Interviewer: The target is a bacterial transcriptional regulator of the AsnC family, and its site spans a helix, neighbouring strands and loops.

The target sequence: MKREFQSTFDDRQAMNENLDENRNPSASSLDDMDRSILTELIKDSRITYSDLSSLVGLSRISVKERVSAMQQSGVIEKFTIQIPAKYLGKPLPVFFEIQVSPDSIQKTAEELSENPDITIVYQMTGMNCLHVHGFFTDVNDVSTFINSFLPNLSGIQAVNTQFLLKRYKAERSMMV

The starting minibinder, 79 residues long: GVEEAMRNFEEVYRLLQERPDDEEVIRRAERGLNGLTNAIIYVPQGPEKAGMSPEEAEKTLEELREMFYKLLEMLMAQQ

Here is the predicted structure of the unmutated complex.
């Protein structure tokens, strides 16, 4: 890709190395090749390094080194799978809006995050509210969560419960 | 209460079967689902305060669950 770029070989290589100094795994912004690699991995994370190298125009070794660097730096947080919750016996998707006293909200959010039925916890601006998603086996398990689990947490003031009817989109990663 | 949630279910379930695309009927069914959910949460908090023995509460919860899923399944089918 940078063949004409490399015709001014020594000066260009030194400048690229200075820019790439800021690209160590713990520090830097992504370059265009890293973004191309990420774009293909988001589409299919099981793509072989051979196919990936052909698509982005890098050697297999360079692709492997870039992927490893992005894993080590945390740009690639993890390689994992997604399993629809119904196959885990938890077909009932629920949204909770939980109002929590200001002095308890961080501790309560952390404890909610430990519950394996809960998949999303966000603290919201404004009214000391947590935005919480979970998956449950049955509506009785939702009732138990509200009646038995939540009261053991600090500062619970109100709980609003809604059931999710249709999932139009739920992506964990932004497009690159 | 529980009796109101069950009566509301009977009415909205019938209306939703008759007019599944009617926006007002759908909104009433969603409120009915919320009422059933609130009843399902309420009964275990204190069956004696609801005037129920533990056995009556368990039977009532089973009926409420059946009504909940009947209504939820119809609302999901509208998607």
């Amino acid at each position: 890709m940078k063949r004409e770029f490399q015709s001014t070989f020594d000066d260009r290589q030194a400048m690229n190395e200075n820019l790439d100094e800021n690209r160590n795994p713990s520090a830097s912004s992504l370059d265009d090749m890293d973004r191309s690699i990420l774009t293909e991995l988001i589409k299919d994370s099981r793509i072989t390094y051979s196919d990936l190298s052909s698509l982005v125009g890098l050697s297999r070794i360079s692709v492997k080194e870039r992927v490893s660097a992005m894993q080590q730096s945390g740009v690639i947080e993890k390689f994992t799978i997604q399993i629809p919750a119904k196959y885990l016996g938890k077909p009932l998707p629920v949204f909770f809006e939980i109002q929590v006293s200001p002095d308890s909200i961080q501790k309560t959010a952390e404890e909610l995050s430990e519950n394996p039925d809960i998949t999303i916890v966000y603290q919201m601006t404004g009214m000391n509210c947590l935005h919480v998603h979970g998956f449950f086996t049955d509506v009785n398990d939702v009732s138990t969560f509200i009646n038995s689990f939540l009261p053991n947490l600090s500062g619970i003031q109100a709980v609003n419960t809604q059931f999710l009817l249709k999932r139009y989109k739920a992506e964990r990663s932004m497009m690159v | 209460g529980v009796e109101e949630a069950m009566r509301n279910f009977e009415e909205v379930y019938r209306l939703l079967q008759e007019r599944p695309d009617d926006e007002e009927v759908i909104r009433r069914a969603e409120r009915g689902l919320n009422g059933l959910t609130n009843a399902i949460i309420y009964v275990p908090q204190g069956p004696e305060k609801a005037g129920m023995s533990p056995e009556e509460a368990e039977k009532t919860l089973e009926e409420l669950r059946e009504m909940f899923y009947k209504l939820l399944e119809m609302l999901m089918a509208q998607q």

How do they meet?

Designer: The binder's second and third helices face the target's Asp138 to Asn147 and Thr161 to Lys166. Any residue numbered above 79 here is the target's, and the rest are the binder's. All structures and binding outcomes are computed, not measured.

Interviewer: Asn34, on the binder's second helix, only grazes the target's Thr161. Is glutamine in its place tolerated without loss of affinity?

Designer: Yes, and predicted affinity even improves, so Gln34 is carried forward. The longer amide still only grazes Thr161, so the contacts don't explain the gain.

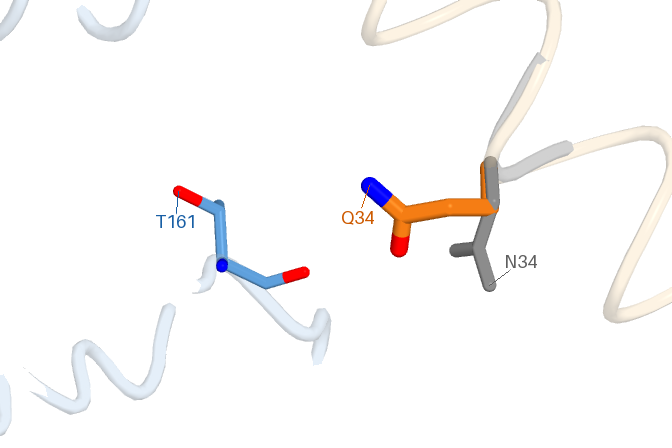
Glutamine in place of Asn34 near Thr161, with the old side chain gray, the new one orange and target residues blue. Each close-up shows one of several predicted models, with close polar atoms joined by dashes; the text counts only contacts that most of the models share.

Interviewer: Phe68, on the third helix, rests against the target's Leu92, Val139 and Phe163. Does leucine in its place weaken the interaction?

Designer: Yes, the modelled interaction weakens greatly, and Phe68 stays. Leucine finds no lasting contact and the binder shifts, making some new contacts but losing those of Thr37 and Ile40. The aromatic ring probably fills a hydrophobic space that leucine cannot span.

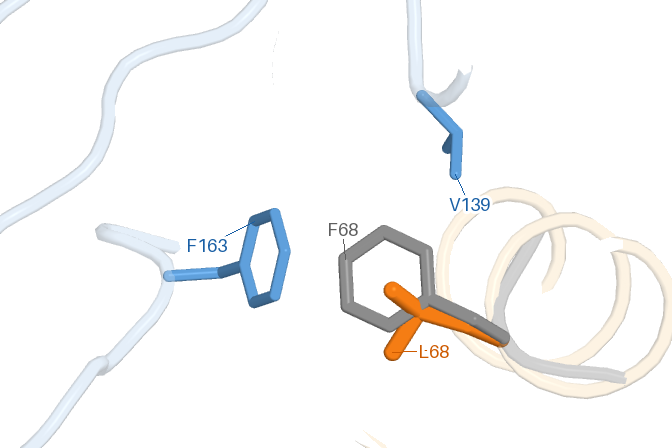
Leucine in place of Phe68 near Val139 and Phe163, with the old binder laid onto the new pose.

Interviewer: Thr37, on the second helix, touches the target's Phe163. Would phenylalanine in its place strengthen the grip?

Designer: Yes, predicted binding strengthens, and Phe37 joins the running best. Its ring reaches Val139, Val142, Ile146, Thr161 and Phe163, although Phe68 lets go of Leu92. It seems to fill a largely hydrophobic pocket between the target's helix and strand, where threonine is too small.

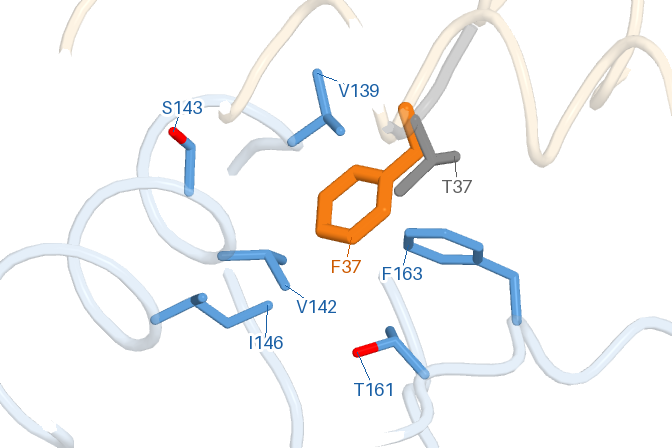
Phenylalanine in place of Thr37, with Val139, Val142, Ile146, Thr161 and Phe163.

Interviewer: Tyr69, on the third helix, lies against the target's Asp138 and Val139, hydrogen bonding to the aspartate and the valine's backbone. Summarise the consequence of serine in its place.

Designer: Reduced binding is predicted, so tyrosine stays. Serine makes no stable contact, and the binder's Arg65 gives up a salt bridge with Asp138 for contacts with Val139 and Asn140. Serine has a hydroxyl too, but presumably lacks the reach.

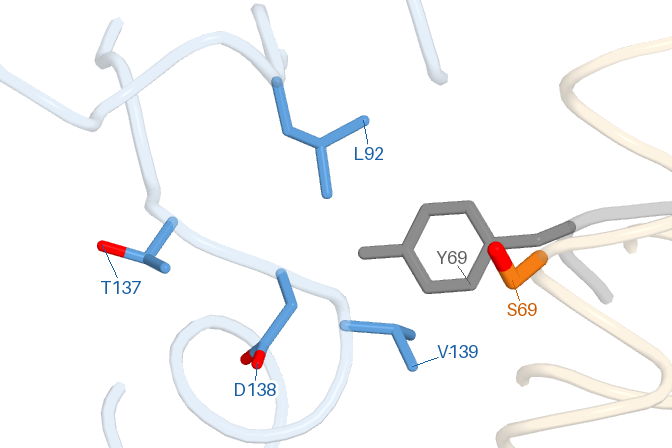
Serine in place of Tyr69, with Asp138 and Val139.

Interviewer: Ile41, on the second helix, meets the target's Ile146 and makes a backbone hydrogen bond to Asn147. How should tyrosine in its place rank against the running best?

Designer: Far below it in predicted binding. Tyrosine touches Ile146 and Asn147, but that backbone bond disappears, as does the one from Ile40 to Ser143. The ring may be too bulky to let the helices sit close.

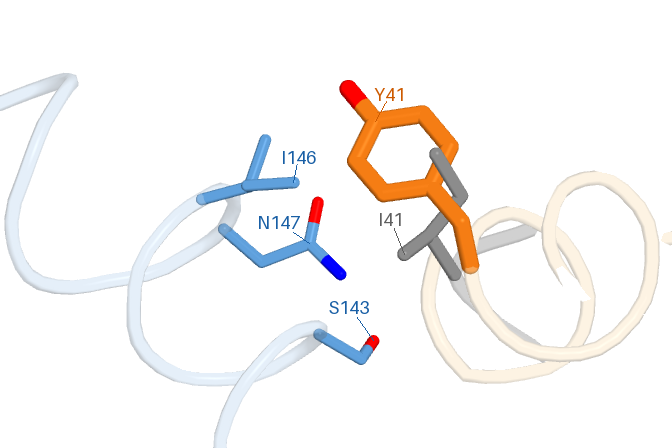
Tyrosine in place of Ile41, with Ser143, Ile146 and Asn147.

Interviewer: Leu75, late in the third helix, leans on the target's Leu165. How does tyrosine in its place stack up?

Designer: Behind the running best, as modelled. Tyrosine only brushes Leu165. Other contacts appear, but Phe37 loses Ile146 and Ile40 loses its bond to Ser143. Leucine probably fits this hydrophobic neighbour better than a large ring does.

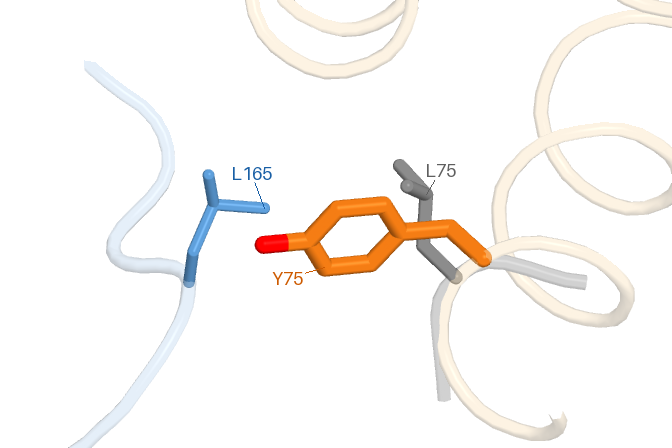
Tyrosine in place of Leu75 near Leu165, with the old binder laid onto the new pose.

Interviewer: Take valine in place of Ile41, which touches Ile146, together with lysine in place of Gln45, which hydrogen bonds to Asn147 from the same helix. Is the pair tolerated?

Designer: Yes, with predicted affinity about unchanged, so neither is adopted. Valine touches Ser143 and Ile146 and keeps the backbone bond to Asn147, while lysine rests on Asn147 without a hydrogen bond. Both changes may be neutral, or they may cancel.

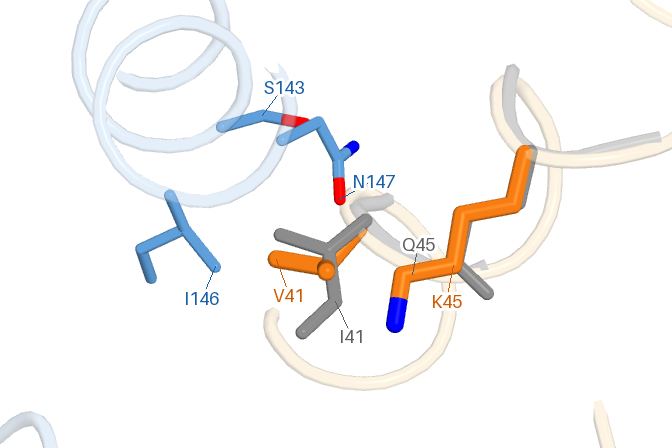
Valine in place of Ile41 and lysine in place of Gln45, with Ser143, Ile146 and Asn147.

Interviewer: Now lysine again replaces Gln45, the partner of Asn147, while glutamate replaces Tyr69, the partner of Asp138 and Val139. Does that weaken the interaction?

Designer: Yes, the computed interaction weakens. Lysine lies against Asn147, glutamate scarcely reaches Asp138 or Val139, and Arg65 loses its salt bridge. I suspect the missing tyrosine, but this variant cannot separate the changes.

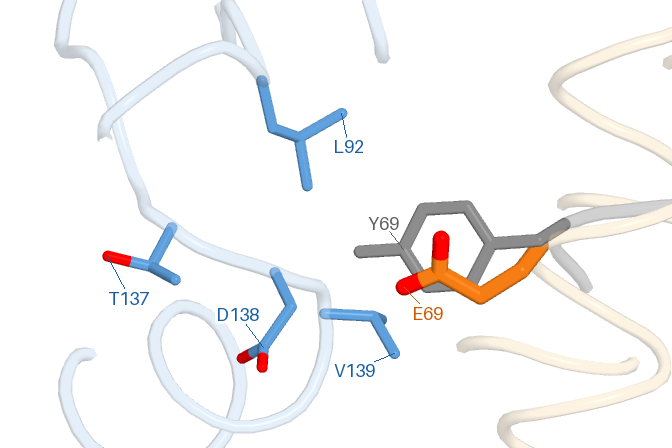
Glutamate in place of Tyr69 in the paired variant, with Asp138 and Val139.

Interviewer: Arg65 sits on the third helix, salt bridged to the target's Asp138. Would glycine in its place strengthen the grip?

Designer: No, the predicted grip loosens. Glycine has no lasting target contact, and Tyr69 also loses its hydrogen bond to Asp138. Arginine likely supplies a complementary charge and steadies the tyrosine, and glycine may also destabilise the helix.

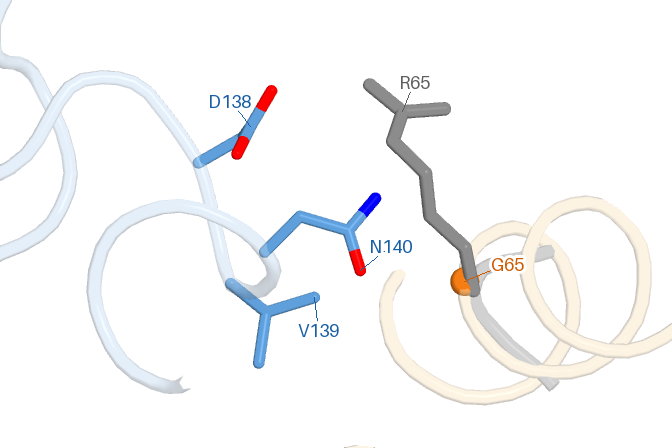
Glycine in place of Arg65, with Asp138, Val139 and Asn140.

Interviewer: Leu75 touches Leu165, while the binder's terminal Gln79 touches Leu165 and Lys166, with a backbone hydrogen bond to the latter. Summarise the effect of arginine in place of Leu75 plus histidine in place of Gln79.

Designer: Binding is expected to fall. Arginine only skims Leu165, and histidine finds no regular partner. This end of the binder appears to lose its hold, though neither change can be blamed alone.

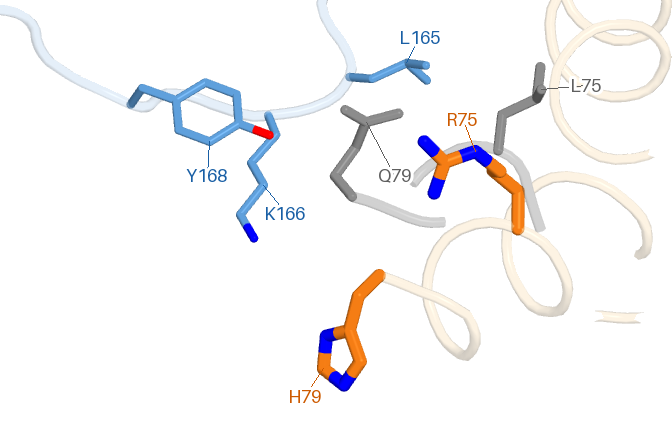
Arginine in place of Leu75 and histidine in place of Gln79, with Leu165, Lys166 and Tyr168.

Interviewer: How should tryptophan in place of Tyr69 rank, given tyrosine's hydrogen bonds to Asp138 and the Val139 backbone?

Designer: Far below the running best in the predictions. Tryptophan rests against Leu92 and Asp138 but makes neither bond. An aromatic ring alone seems insufficient without a well-placed hydroxyl, and the extra bulk may add to the cost.

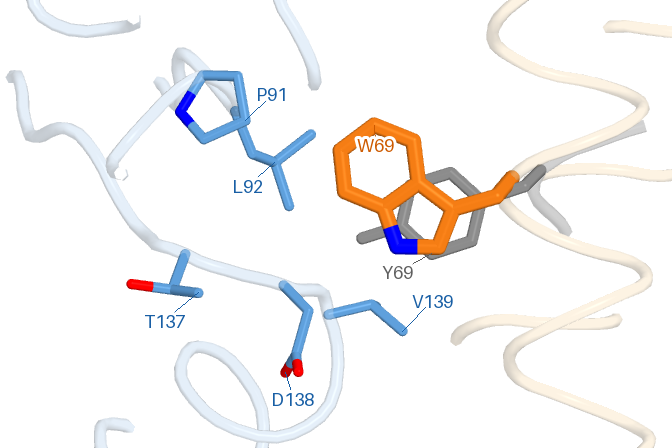
Tryptophan in place of Tyr69, with Leu92, Asp138 and Val139.

Interviewer: And how does glutamate in place of Tyr69 stack up by itself, at that same contact with Asp138 and Val139?

Designer: Behind the running best on computed binding. It puts a negative charge near Asp138, and Arg65 again trades its salt bridge for Val139 and Asn140. Repulsion may contribute, but neutral serine also loses ground, so the absent tyrosine is probably the shared cause.

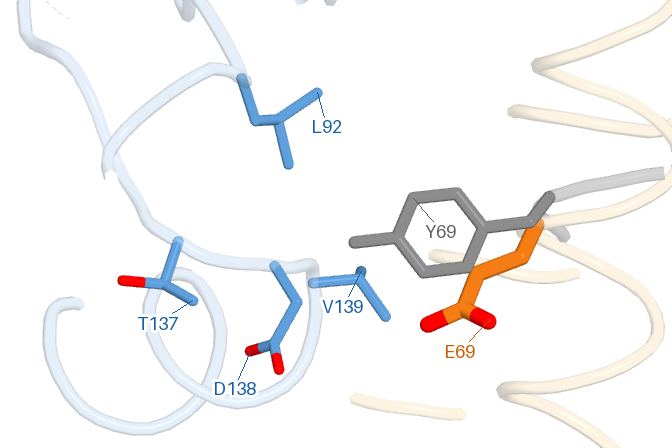
Glutamate alone in place of Tyr69, with Asp138 and Val139.

Interviewer: Glu30, on the second helix, hardly reaches the target's Leu165. Is arginine in its place tolerated?

Designer: Yes, with predicted affinity essentially unchanged, and Glu30 stays. Arginine makes the same glancing contact, which suggests that charge matters little at this edge.

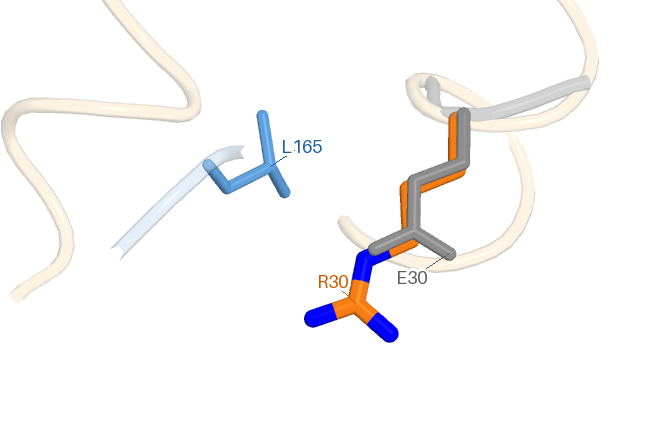
Arginine in place of Glu30, with Leu165.

Interviewer: Does alanine in place of Tyr69, the ring against Asp138 and Val139, weaken the interaction?

Designer: Yes, it is predicted to. Alanine has no consistent contact, and Arg65 leaves Asp138 as it does with serine and glutamate. Tyrosine apparently both engages the target and helps position that arginine.

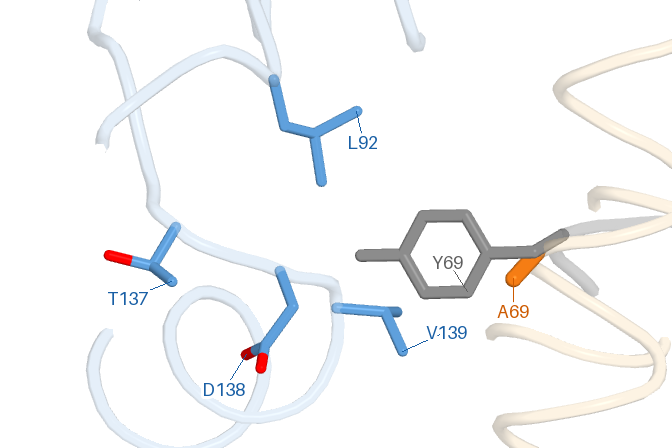
Alanine in place of Tyr69, with Asp138 and Val139.

Interviewer: Leu33, on the second helix, sits against the target's Phe163. Would tyrosine in its place strengthen the grip?

Designer: No, the modelled grip is much weaker. Tyrosine still meets Phe163, but Leu75 loses Leu165 and Gln79 loses its backbone bond to Lys166. The larger ring might displace the binder's tail, though the contacts only partly explain so large a drop.

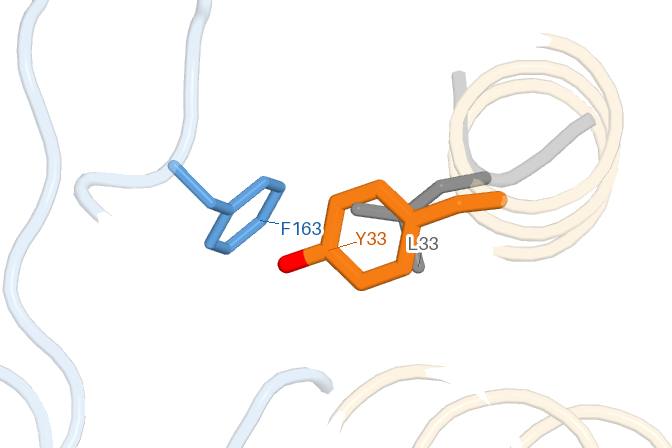
Tyrosine in place of Leu33, with Phe163.

Interviewer: Phe37 fills the pocket between helix and strand, sharing Val139 and Phe163 with Phe68. Summarise the consequence of isoleucine in place of Phe37 with tyrosine in place of Phe68.

Designer: Sharply reduced predicted binding. The binder cannot be placed reliably, so there are no new contacts to describe. Removing one ring or burying a hydroxyl on the other could disrupt the hydrophobic centre, but their effects aren't separated.

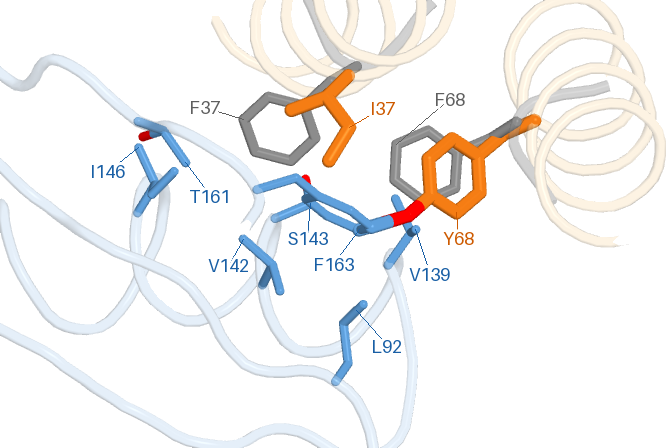
Isoleucine in place of Phe37 and tyrosine in place of Phe68, with Val139, Ile146 and Phe163.

Interviewer: Where should asparagine in place of Ile41, the neighbour of the target's Ile146, rank?

Designer: Below the running best, by prediction. Asparagine hydrogen bonds to Ser143 and Asn147, but the Ile146 contact goes, along with Ile40's backbone bond to Ser143. Added polar bonds seem not to repay the lost hydrophobic packing.

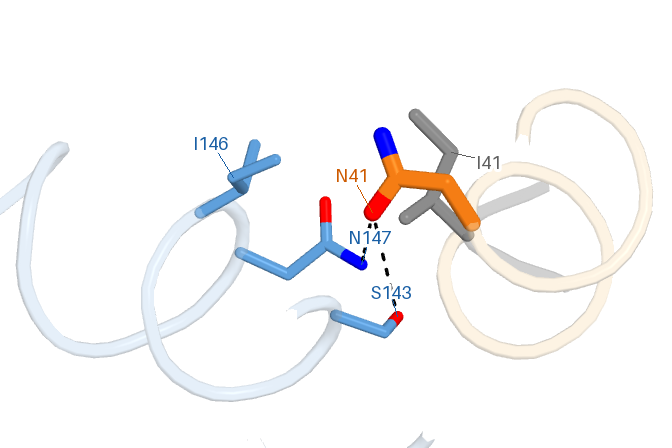
Asparagine in place of Ile41, with Ser143, Ile146 and Asn147.

Interviewer: Consider valine in place of Ile41, beside Ile146, with arginine in place of Met76, which touches Leu165 from the third helix. How does that variant stack up?

Designer: Ahead on predicted binding, so both changes are kept. Valine touches Ser143 and Ile146 and retains the backbone bond to Asn147. Arginine lies along Leu165 and adds a hydrogen bond to the Leu164 backbone, while Leu75 loses its contact. That new bond is a plausible contributor, but neither change appears alone.

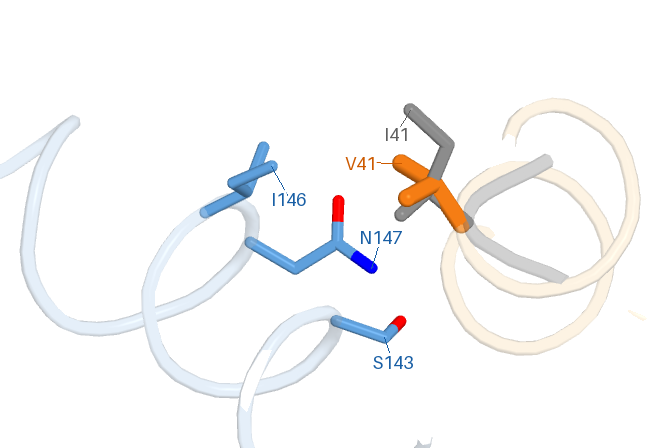
Valine in place of Ile41, with Ser143, Ile146 and Asn147.

Interviewer: Which design is best overall?

Designer: This one: GVEEAMRNFEEVYRLLQERPDDEEVIRRAERGLQGLFNAIVYVPQGPEKAGMSPEEAEKTLEELREMFYKLLEMLRAQQ

It carries Gln34, Phe37, Val41 and Arg76. Its predicted binding is far better than the starting design's, and its interface is modelled with confidence.

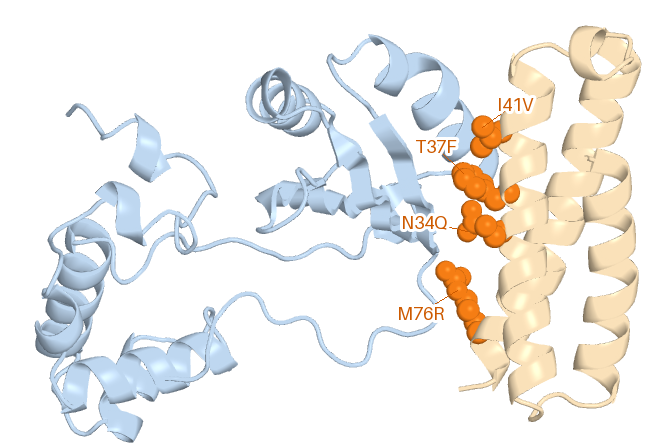
The whole final complex, with the target pale blue, the binder pale orange and the changed side chains as orange spheres.

Interviewer: So what does this target want from a binder?

Designer: The predictions favor a hydrophobic centre, with Phe37 in the pocket between helix and strand, Phe68 against the target's Val139 and Phe163, and Ile40 alongside. Position 41 suits a compact, branched hydrophobic side chain, valine or isoleucine, which meets Ile146 while preserving the backbone bonds to Ser143 and Asn147.

Around that centre, they favor Arg65 and Tyr69 together at Asp138. The best design also has Gln45 bonding to Asn147, Arg76 reaching the Leu164 backbone and Gln79 against Lys166, while Gln34 helps for no evident reason.

They argue against shrinking Phe68, replacing Tyr69 or stripping away Arg65's side chain. They also disfavor asparagine at 41, despite its extra hydrogen bonds, and bulky tyrosine at 33, 41 or 75. An added ring helps at 37, where the target appears to have room for it.